Researcher: The target is ATP synthase F1 subunit epsilon from an uncultured Clostridium species.

Target sequence: MKVFNLLISTPEEMFFEGDVRSIKAKTSFGQFQMLADFEPFVASLRPCILTLVDENGTSKQYAISEGIIETKGDSVVICVNTIEAKESINLEKAEESKVRAEQRVNSKDYKIEKDRAKNALDRAKARIELSK

Starting minibinder sequence: QENPEEAAEKLNEQIEEIAEKNEKKDDDDDDDDDDIDIEFNFEVEDPEAAFRILLLQFVKGKITGKKARKIQFKMLLFLLPLYQELLKEKKQ

A model of the two together, with the target as the first chain:
Amino acid sequence: MKVFNLLISTPEEMFFEGDVRSIKAKTSFGQFQMLADFEPFVASLRPCILTLVDENGTSKQYAISEGIIETKGDSVVICVNTIEAKESINLEKAEESKVRAEQRVNSKDYKIEKDRAKNALDRAKARIELSK
Amino acid sequence: QENPEEAAEKLNEQIEEIAEKNEKKDDDDDDDDDDIDIEFNFEVEDPEAAFRILLLQFVKGKITGKKARKIQFKMLLFLLPLYQELLKEKKQ
Repeated sequence: MKVFNLLISTPEEMFFEGDVRSIKAKTSFGQFQMLADFEPFVASLRPCILTLVDENGTSKQYAISEGIIETKGDSVVICVNTIEAKESINLEKAEESKVRAEQRVNSKDYKIEKDRAKNALDRAKARIELSK
Repeated sequence: QENPEEAAEKLNEQIEEIAEKNEKKDDDDDDDDDDIDIEFNFEVEDPEAAFRILLLQFVKGKITGKKARKIQFKMLLFLLPLYQELLKEKKQ
């Protein structure tokens, strides 16, 4: 099966570099799946569960924050503030974060604060979903 | 006559200044809020070039310091819609 090179970086580390068969994530325009021979694009990523299938066909899932995806040539770069595997998630803390984010979503009329609160809520939801 | 490397250097200087001003604040590992409440209020003459150079620098990890790298990431998020807006104008 054809592969493409994927690099995932955070402010703290280069999280992943390697050949993959596919990735699945969510942009501001909706959920997408990317395979080899993709068309070039750049977009923002929404907080979500990122699914990749590595070159061996193994599926791996991560809870990601908002971020950036850019394709250039035959490679893909993903930059996110946080990325966590199931084993790294503190479920109790994620549930507390969800409650705080829900309160923020309901408490202000400013569009910018609502966007920030929605991102925090979606990050918490992704972590909770992945940890189960 | 600003070339892309000089534009990116100026942005990197701003990143370091913001990081220094915010060193006393804790990083938000829990992330139910944005880590740092930062607004960027400068004009960017070439958003595509600035975005691509900063992205390359971010990926290569040349800038050290956890807070500075988080600010760099937020600057990339700031530049992205400017870059996308420019792409729409080119198609017209």

The structures and the effects on binding are all computed predictions, not measurements.

What does Asp37Pro/Phe73Leu do to the starting binder?

Modeller: It is predicted to bind better and becomes the current lead. In the binder's loop, proline gives up a salt bridge to target Arg116. In helix 3, the smaller leucine still meets target Cys79, Val80 and Asn81, and trades Gly67 for Ile68. Leucine may fit this largely nonpolar patch better, but the trial cannot separate the two edits.

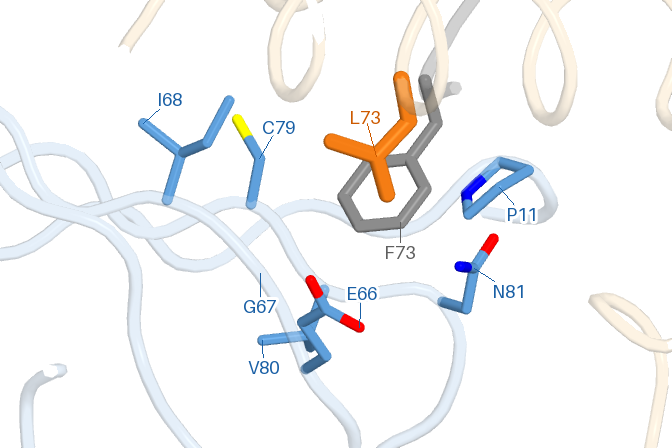
Phe73Leu is shown with the old side chain gray, the new one orange, and target residues, including Ile68, Cys79, Val80 and Asn81, blue. These views use one predicted model apiece and draw its polar contacts as dashes; the text goes by what most predictions agree on, which may be fewer bonds.

Researcher: What about Leu76Ile, also in helix 3?

Modeller: Predicted binding is about the same, so the current lead stays. Both isomers rest against target Ile68, which seems to accept either shape.

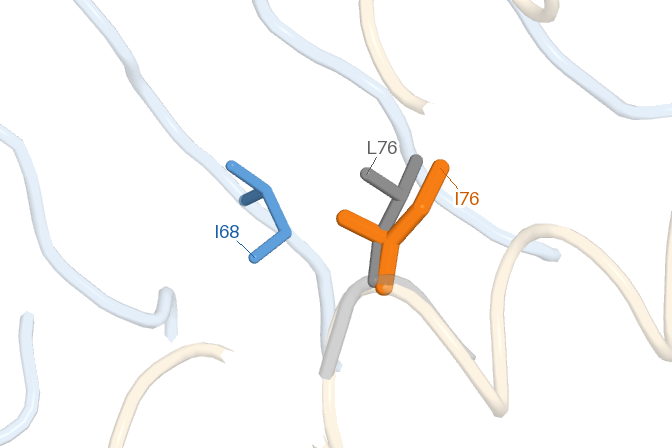
Leu76Ile is shown beside target Ile68.

Researcher: How does Phe58Leu/Leu73Asp fare, in helices 2 and 3?

Modeller: The calculation strongly disfavors it, and it is dropped. In the current lead, Phe58 covers target Ser9, Thr10, Pro11 and Cys79, while Leu73 occupies the adjoining patch. The variant cannot be placed reliably, so its contacts are unknown. Burying a charge and removing an aromatic ring are both plausible costs.

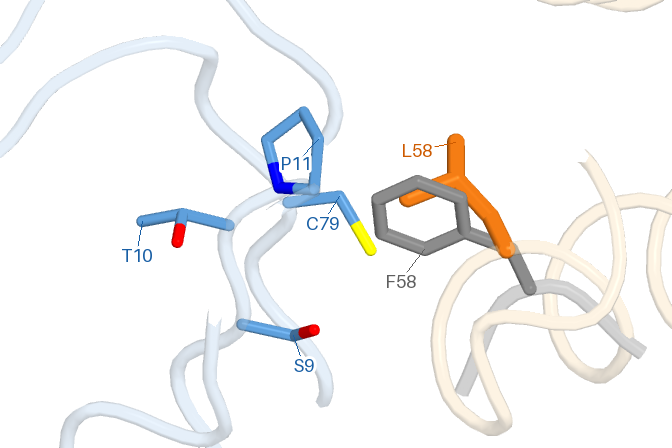
Phe58Leu is shown with target Ser9, Thr10, Pro11 and Cys79.

Researcher: And Asp34Tyr/Leu55Lys, in the loop and helix 2?

Modeller: The pair is expected to neither help nor hurt, and is not kept. Binder Asp34 only grazes target Arg116, and tyrosine finds no lasting partner. Binder Leu55 lies against target Glu70, whereas lysine forms a salt bridge with it and touches target Ile68 and Val77. Binder Leu73 and Leu76 both lose Ile68, which may offset those gains.

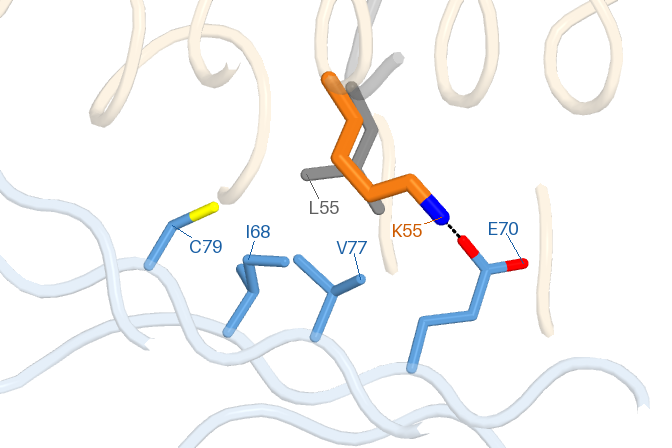
Leu55Lys is shown among target Ile68, Glu70, Val77 and Cys79.

Researcher: What happens with Phe51Ala in helix 2?

Modeller: By the model, it is about as likely to bind, and the current lead stands. The ring sits against target Val42 and Ile68, and alanine holds neither. Binder Arg52 also loses its salt bridge to target Glu70, while binder Leu55 gains target Cys79. The ring appears dispensable despite its hydrophobic contacts.

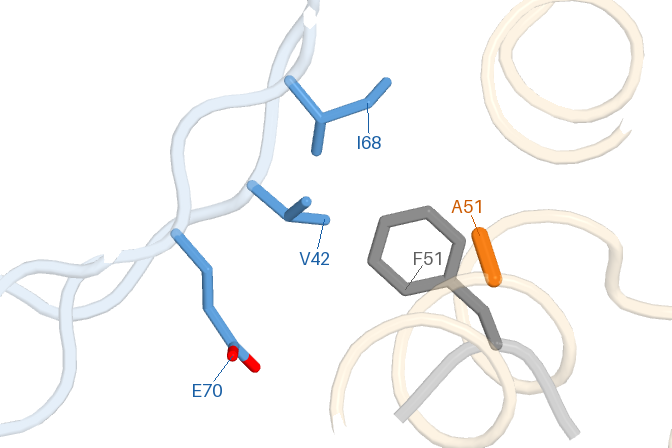
Phe51Ala is shown with target Val42, Ile68 and Glu70.

Researcher: What does Asp28Tyr/Asp32Gln do in the loop?

Modeller: The calculation has no real preference, so neither edit is adopted. Binder Asp28 just brushes target Lys93, and binder Asp32 forms salt bridges with target Arg100 and Arg104. Neither replacement makes a stable contact. Those bridges may be worth little, as is common when a flexible loop's charges are exposed to water.

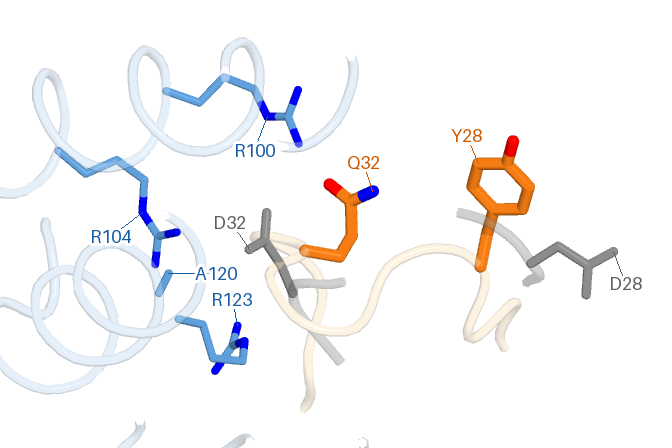
Asp28Tyr/Asp32Gln is shown with target Arg100, Arg104, Ala120 and Arg123.

Researcher: How about Arg69Val in helix 3?

Modeller: That edit is expected to hurt, so arginine stays. It lies against target Pro11 and hydrogen-bonds to the backbone of Thr10 and Pro11. Valine still touches Pro11, but its side chain cannot donate hydrogen bonds, which probably explains the decline. Binder Lys70 also loses its contact with that proline.

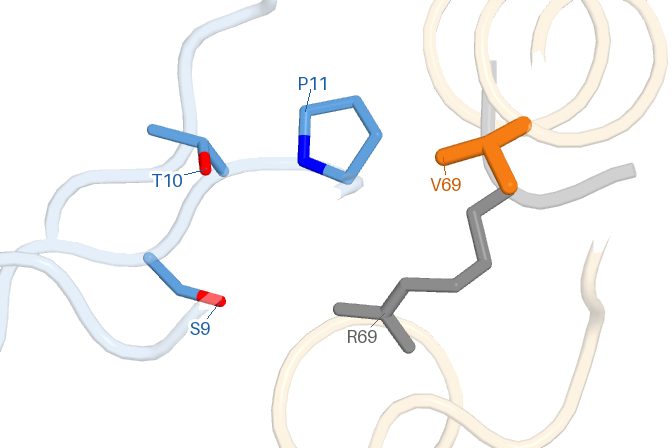
Arg69Val is shown beside target Ser9, Thr10 and Pro11.

Researcher: What comes of Leu73Phe/Leu80Ile in the same helix?

Modeller: It is predicted to bind worse and is set aside. The restored phenylalanine gains target Glu66 and Gly67 but loses Asn81. Isoleucine keeps leucine's contacts with target Val42, Ala43 and Ser44, and adds Ile68. These contacts do not readily explain the result. It fits a preference for leucine at binder position 73, but the beta-branched isoleucine could also be responsible.

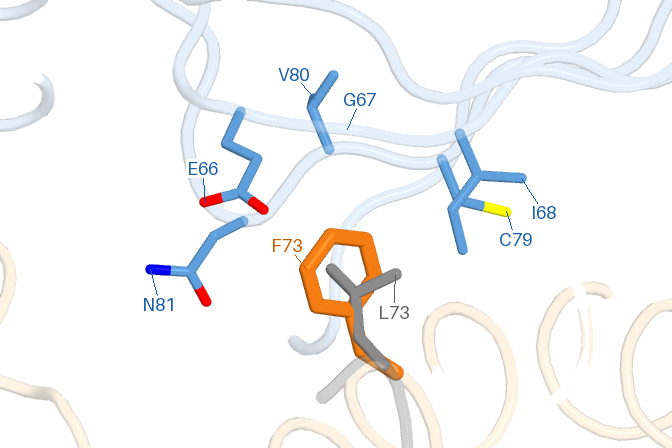
Leu73Phe is shown with target Glu66, Gly67, Ile68, Cys79, Val80 and Asn81.

Researcher: And Arg69Phe/Lys70Arg, neighbors in helix 3?

Modeller: This variant is less likely to bind, by the model, and is not kept. Phenylalanine lies across target Ser9, Thr10 and Pro11 without arginine's hydrogen bonds, and binder Phe58 loses those same residues. Binder position 70 shifts from target Pro11 to Asn81. The missing bonds may matter again, or the new ring may displace Phe58, though neither edit is isolated.

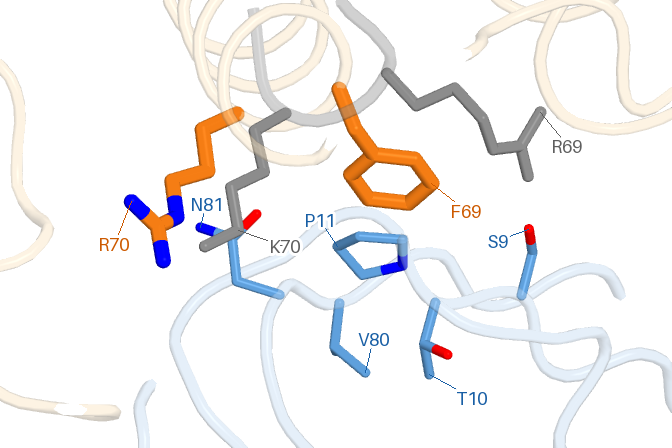
Arg69Phe/Lys70Arg is shown with target Ser9, Thr10, Pro11 and Asn81.

Researcher: What does Pro81Asp do, further along helix 3?

Modeller: The calculation favors it, and it joins the current lead. Neither side chain has a steady hold on the target, and elsewhere contacts with target Leu7 and Val42 are lost, so the contacts do not explain the gain. Proline lacks the backbone hydrogen that helices use for bonding, so replacing it may steady this helix.

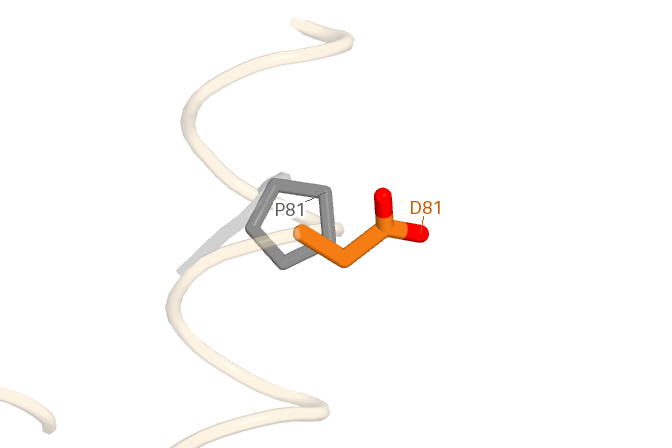
Pro81Asp is shown with no target residue close enough to draw.

Researcher: What about Glu39Asp in the loop?

Modeller: It is predicted to bind about as well, so glutamate remains. The edit shortens the side chain while preserving its charge, and neither version consistently reaches the target.

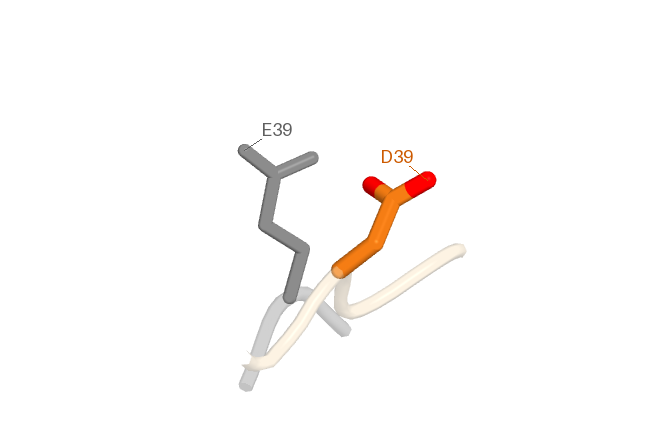
Glu39Asp is shown without target residues, as none is near enough.

Researcher: How does Gln14Leu in helix 1 turn out?

Modeller: It is expected to help and is carried forward. Neither residue settles against the target, but in the loop, binder Asp32 gains a backbone hydrogen bond to target Arg123 and contact with Arg127, and binder Glu39 meets target Ile112. The effect is presumably indirect, perhaps because leucine suits a helix and improves the binder's own packing.

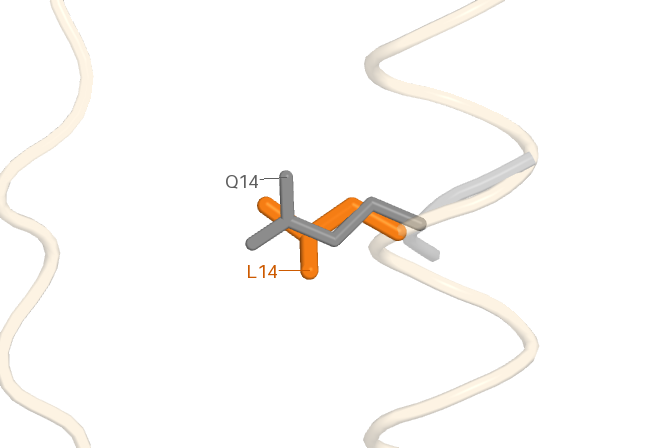
Gln14Leu is shown with no target residue within drawing distance.

Researcher: What happens when Phe51Ala/Leu76Ile are made together?

Modeller: The pair is predicted to bind better, giving a new current lead. Alanine again gives up target Val42 and Ile68, while isoleucine keeps Ile68. Binder Arg52 now reaches Val42 and binder Leu55 reaches Ile68, suggesting that neighbors settle into the ring's space, although binder Leu73 loses target Ile68 and Cys79. Each edit alone is neutral on an earlier lead, so the gain may depend on their pairing or on the edits adopted since.

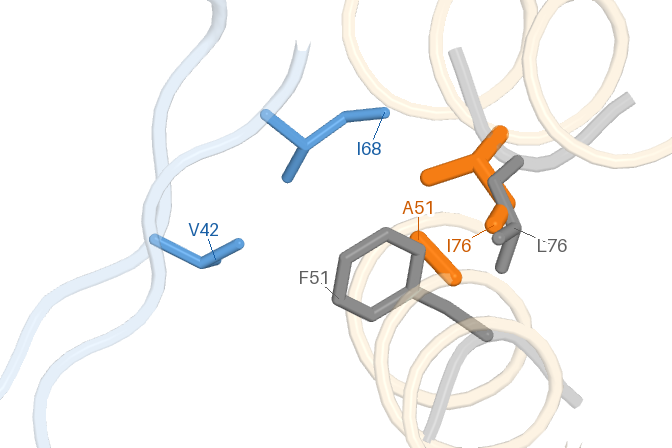
Phe51Ala/Leu76Ile is shown with target Val42 and Ile68.

Researcher: And Gln84Tyr in helix 3?

Modeller: By the model, it is no more or less likely to bind, so glutamine stays. Both residues touch target Phe29, and tyrosine adds a hydrogen bond to the backbone of target Val42. That bond may merely repay the cost of displacing water.

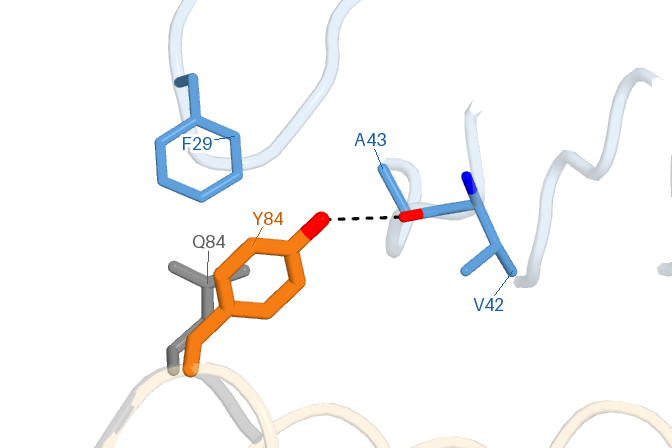
Gln84Tyr is shown beside target Phe29, Val42 and Ala43.

Researcher: What does Leu55Ile do in helix 2?

Modeller: It is neither favored nor disfavored by the calculation, and the current lead is unchanged. Isoleucine keeps target Ile68 and Glu70 but loses Cys79, while binder Leu73 regains target Ile68 and Cys79. The packing seems simply to be redistributed.

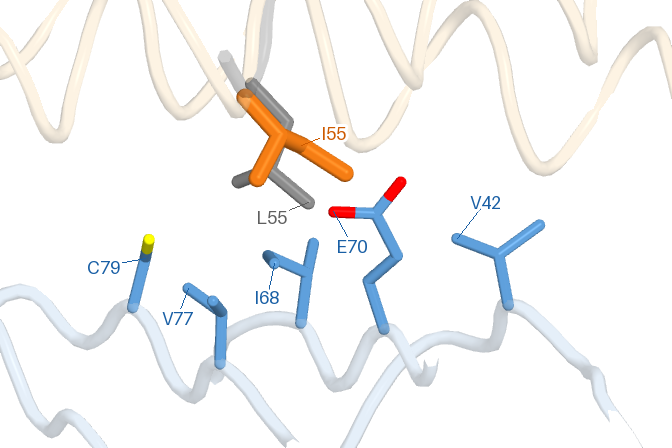
Leu55Ile is shown among target Val42, Ile68, Glu70, Val77 and Cys79.

Researcher: How does Glu39Lys/Leu73Glu fare, in the loop and helix 3?

Modeller: It is predicted to bind far worse and is rejected. In the current lead, Glu39 touches target Ile112, and Leu73 nestles against target Pro11, Val80 and Asn81. No dependable arrangement emerges for the variant. As with aspartate at binder position 73, burying an acid is a likely cost, but the loop's charge reversal could contribute.

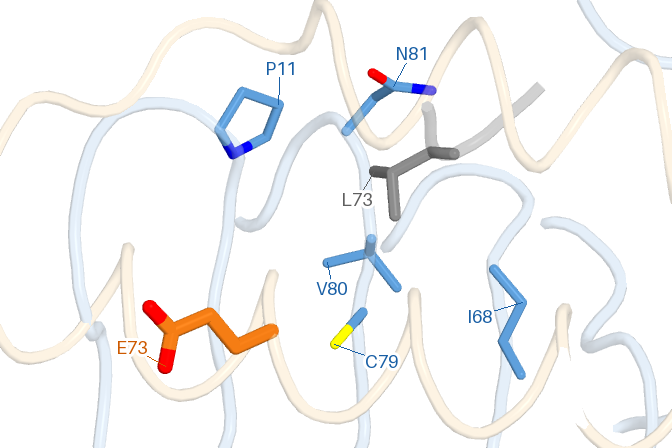
Leu73Glu is laid onto the earlier design's pose, with target Pro11, Ile68, Cys79, Val80 and Asn81.

Researcher: Which design is best overall?

Modeller: The one carrying Gln14Leu/Asp37Pro/Phe51Ala/Phe73Leu/Leu76Ile/Pro81Asp. It is predicted to bind far better than the start, and its interface is modelled with confidence.

Final sequence: QENPEEAAEKLNELIEEIAEKNEKKDDDDDDDDDDIPIEFNFEVEDPEAAARILLLQFVKGKITGKKARKIQLKMILFLLDLYQELLKEKKQ

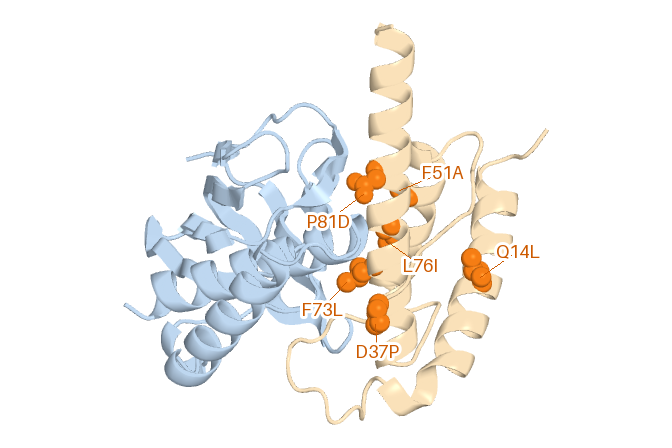
The whole final complex is shown with the target pale blue, the binder pale orange, and side chains that differ from the start as orange spheres.

Researcher: What does this target want from a binder?

Modeller: The predictions favor nonpolar side chains from helices 2 and 3 lying across the target's strands. Binder Leu55, Ile76, Leu77 and Leu80 surround target Ile68, binder Phe58 covers target Ser9 to Pro11, and binder Leu73 sits by target Val80. They also favor arginine at binder position 69, probably for its hydrogen bonding to the target backbone at Pro11.

Binder position 51 can be small, and positions 55 and 84 tolerate some change. Away from the interface, leucine at 14 and aspartate in place of proline at 81 are each expected to help. The acidic loop pairs with target arginines, though some of those bridges appear expendable.

The predictions argue against a nonpolar residue at binder position 69 and, most strongly, against designs with an acid at 73. Shrinking Phe58 or restoring the ring at 73 also calls for caution, although the evidence at 58 and 73 comes only from paired edits.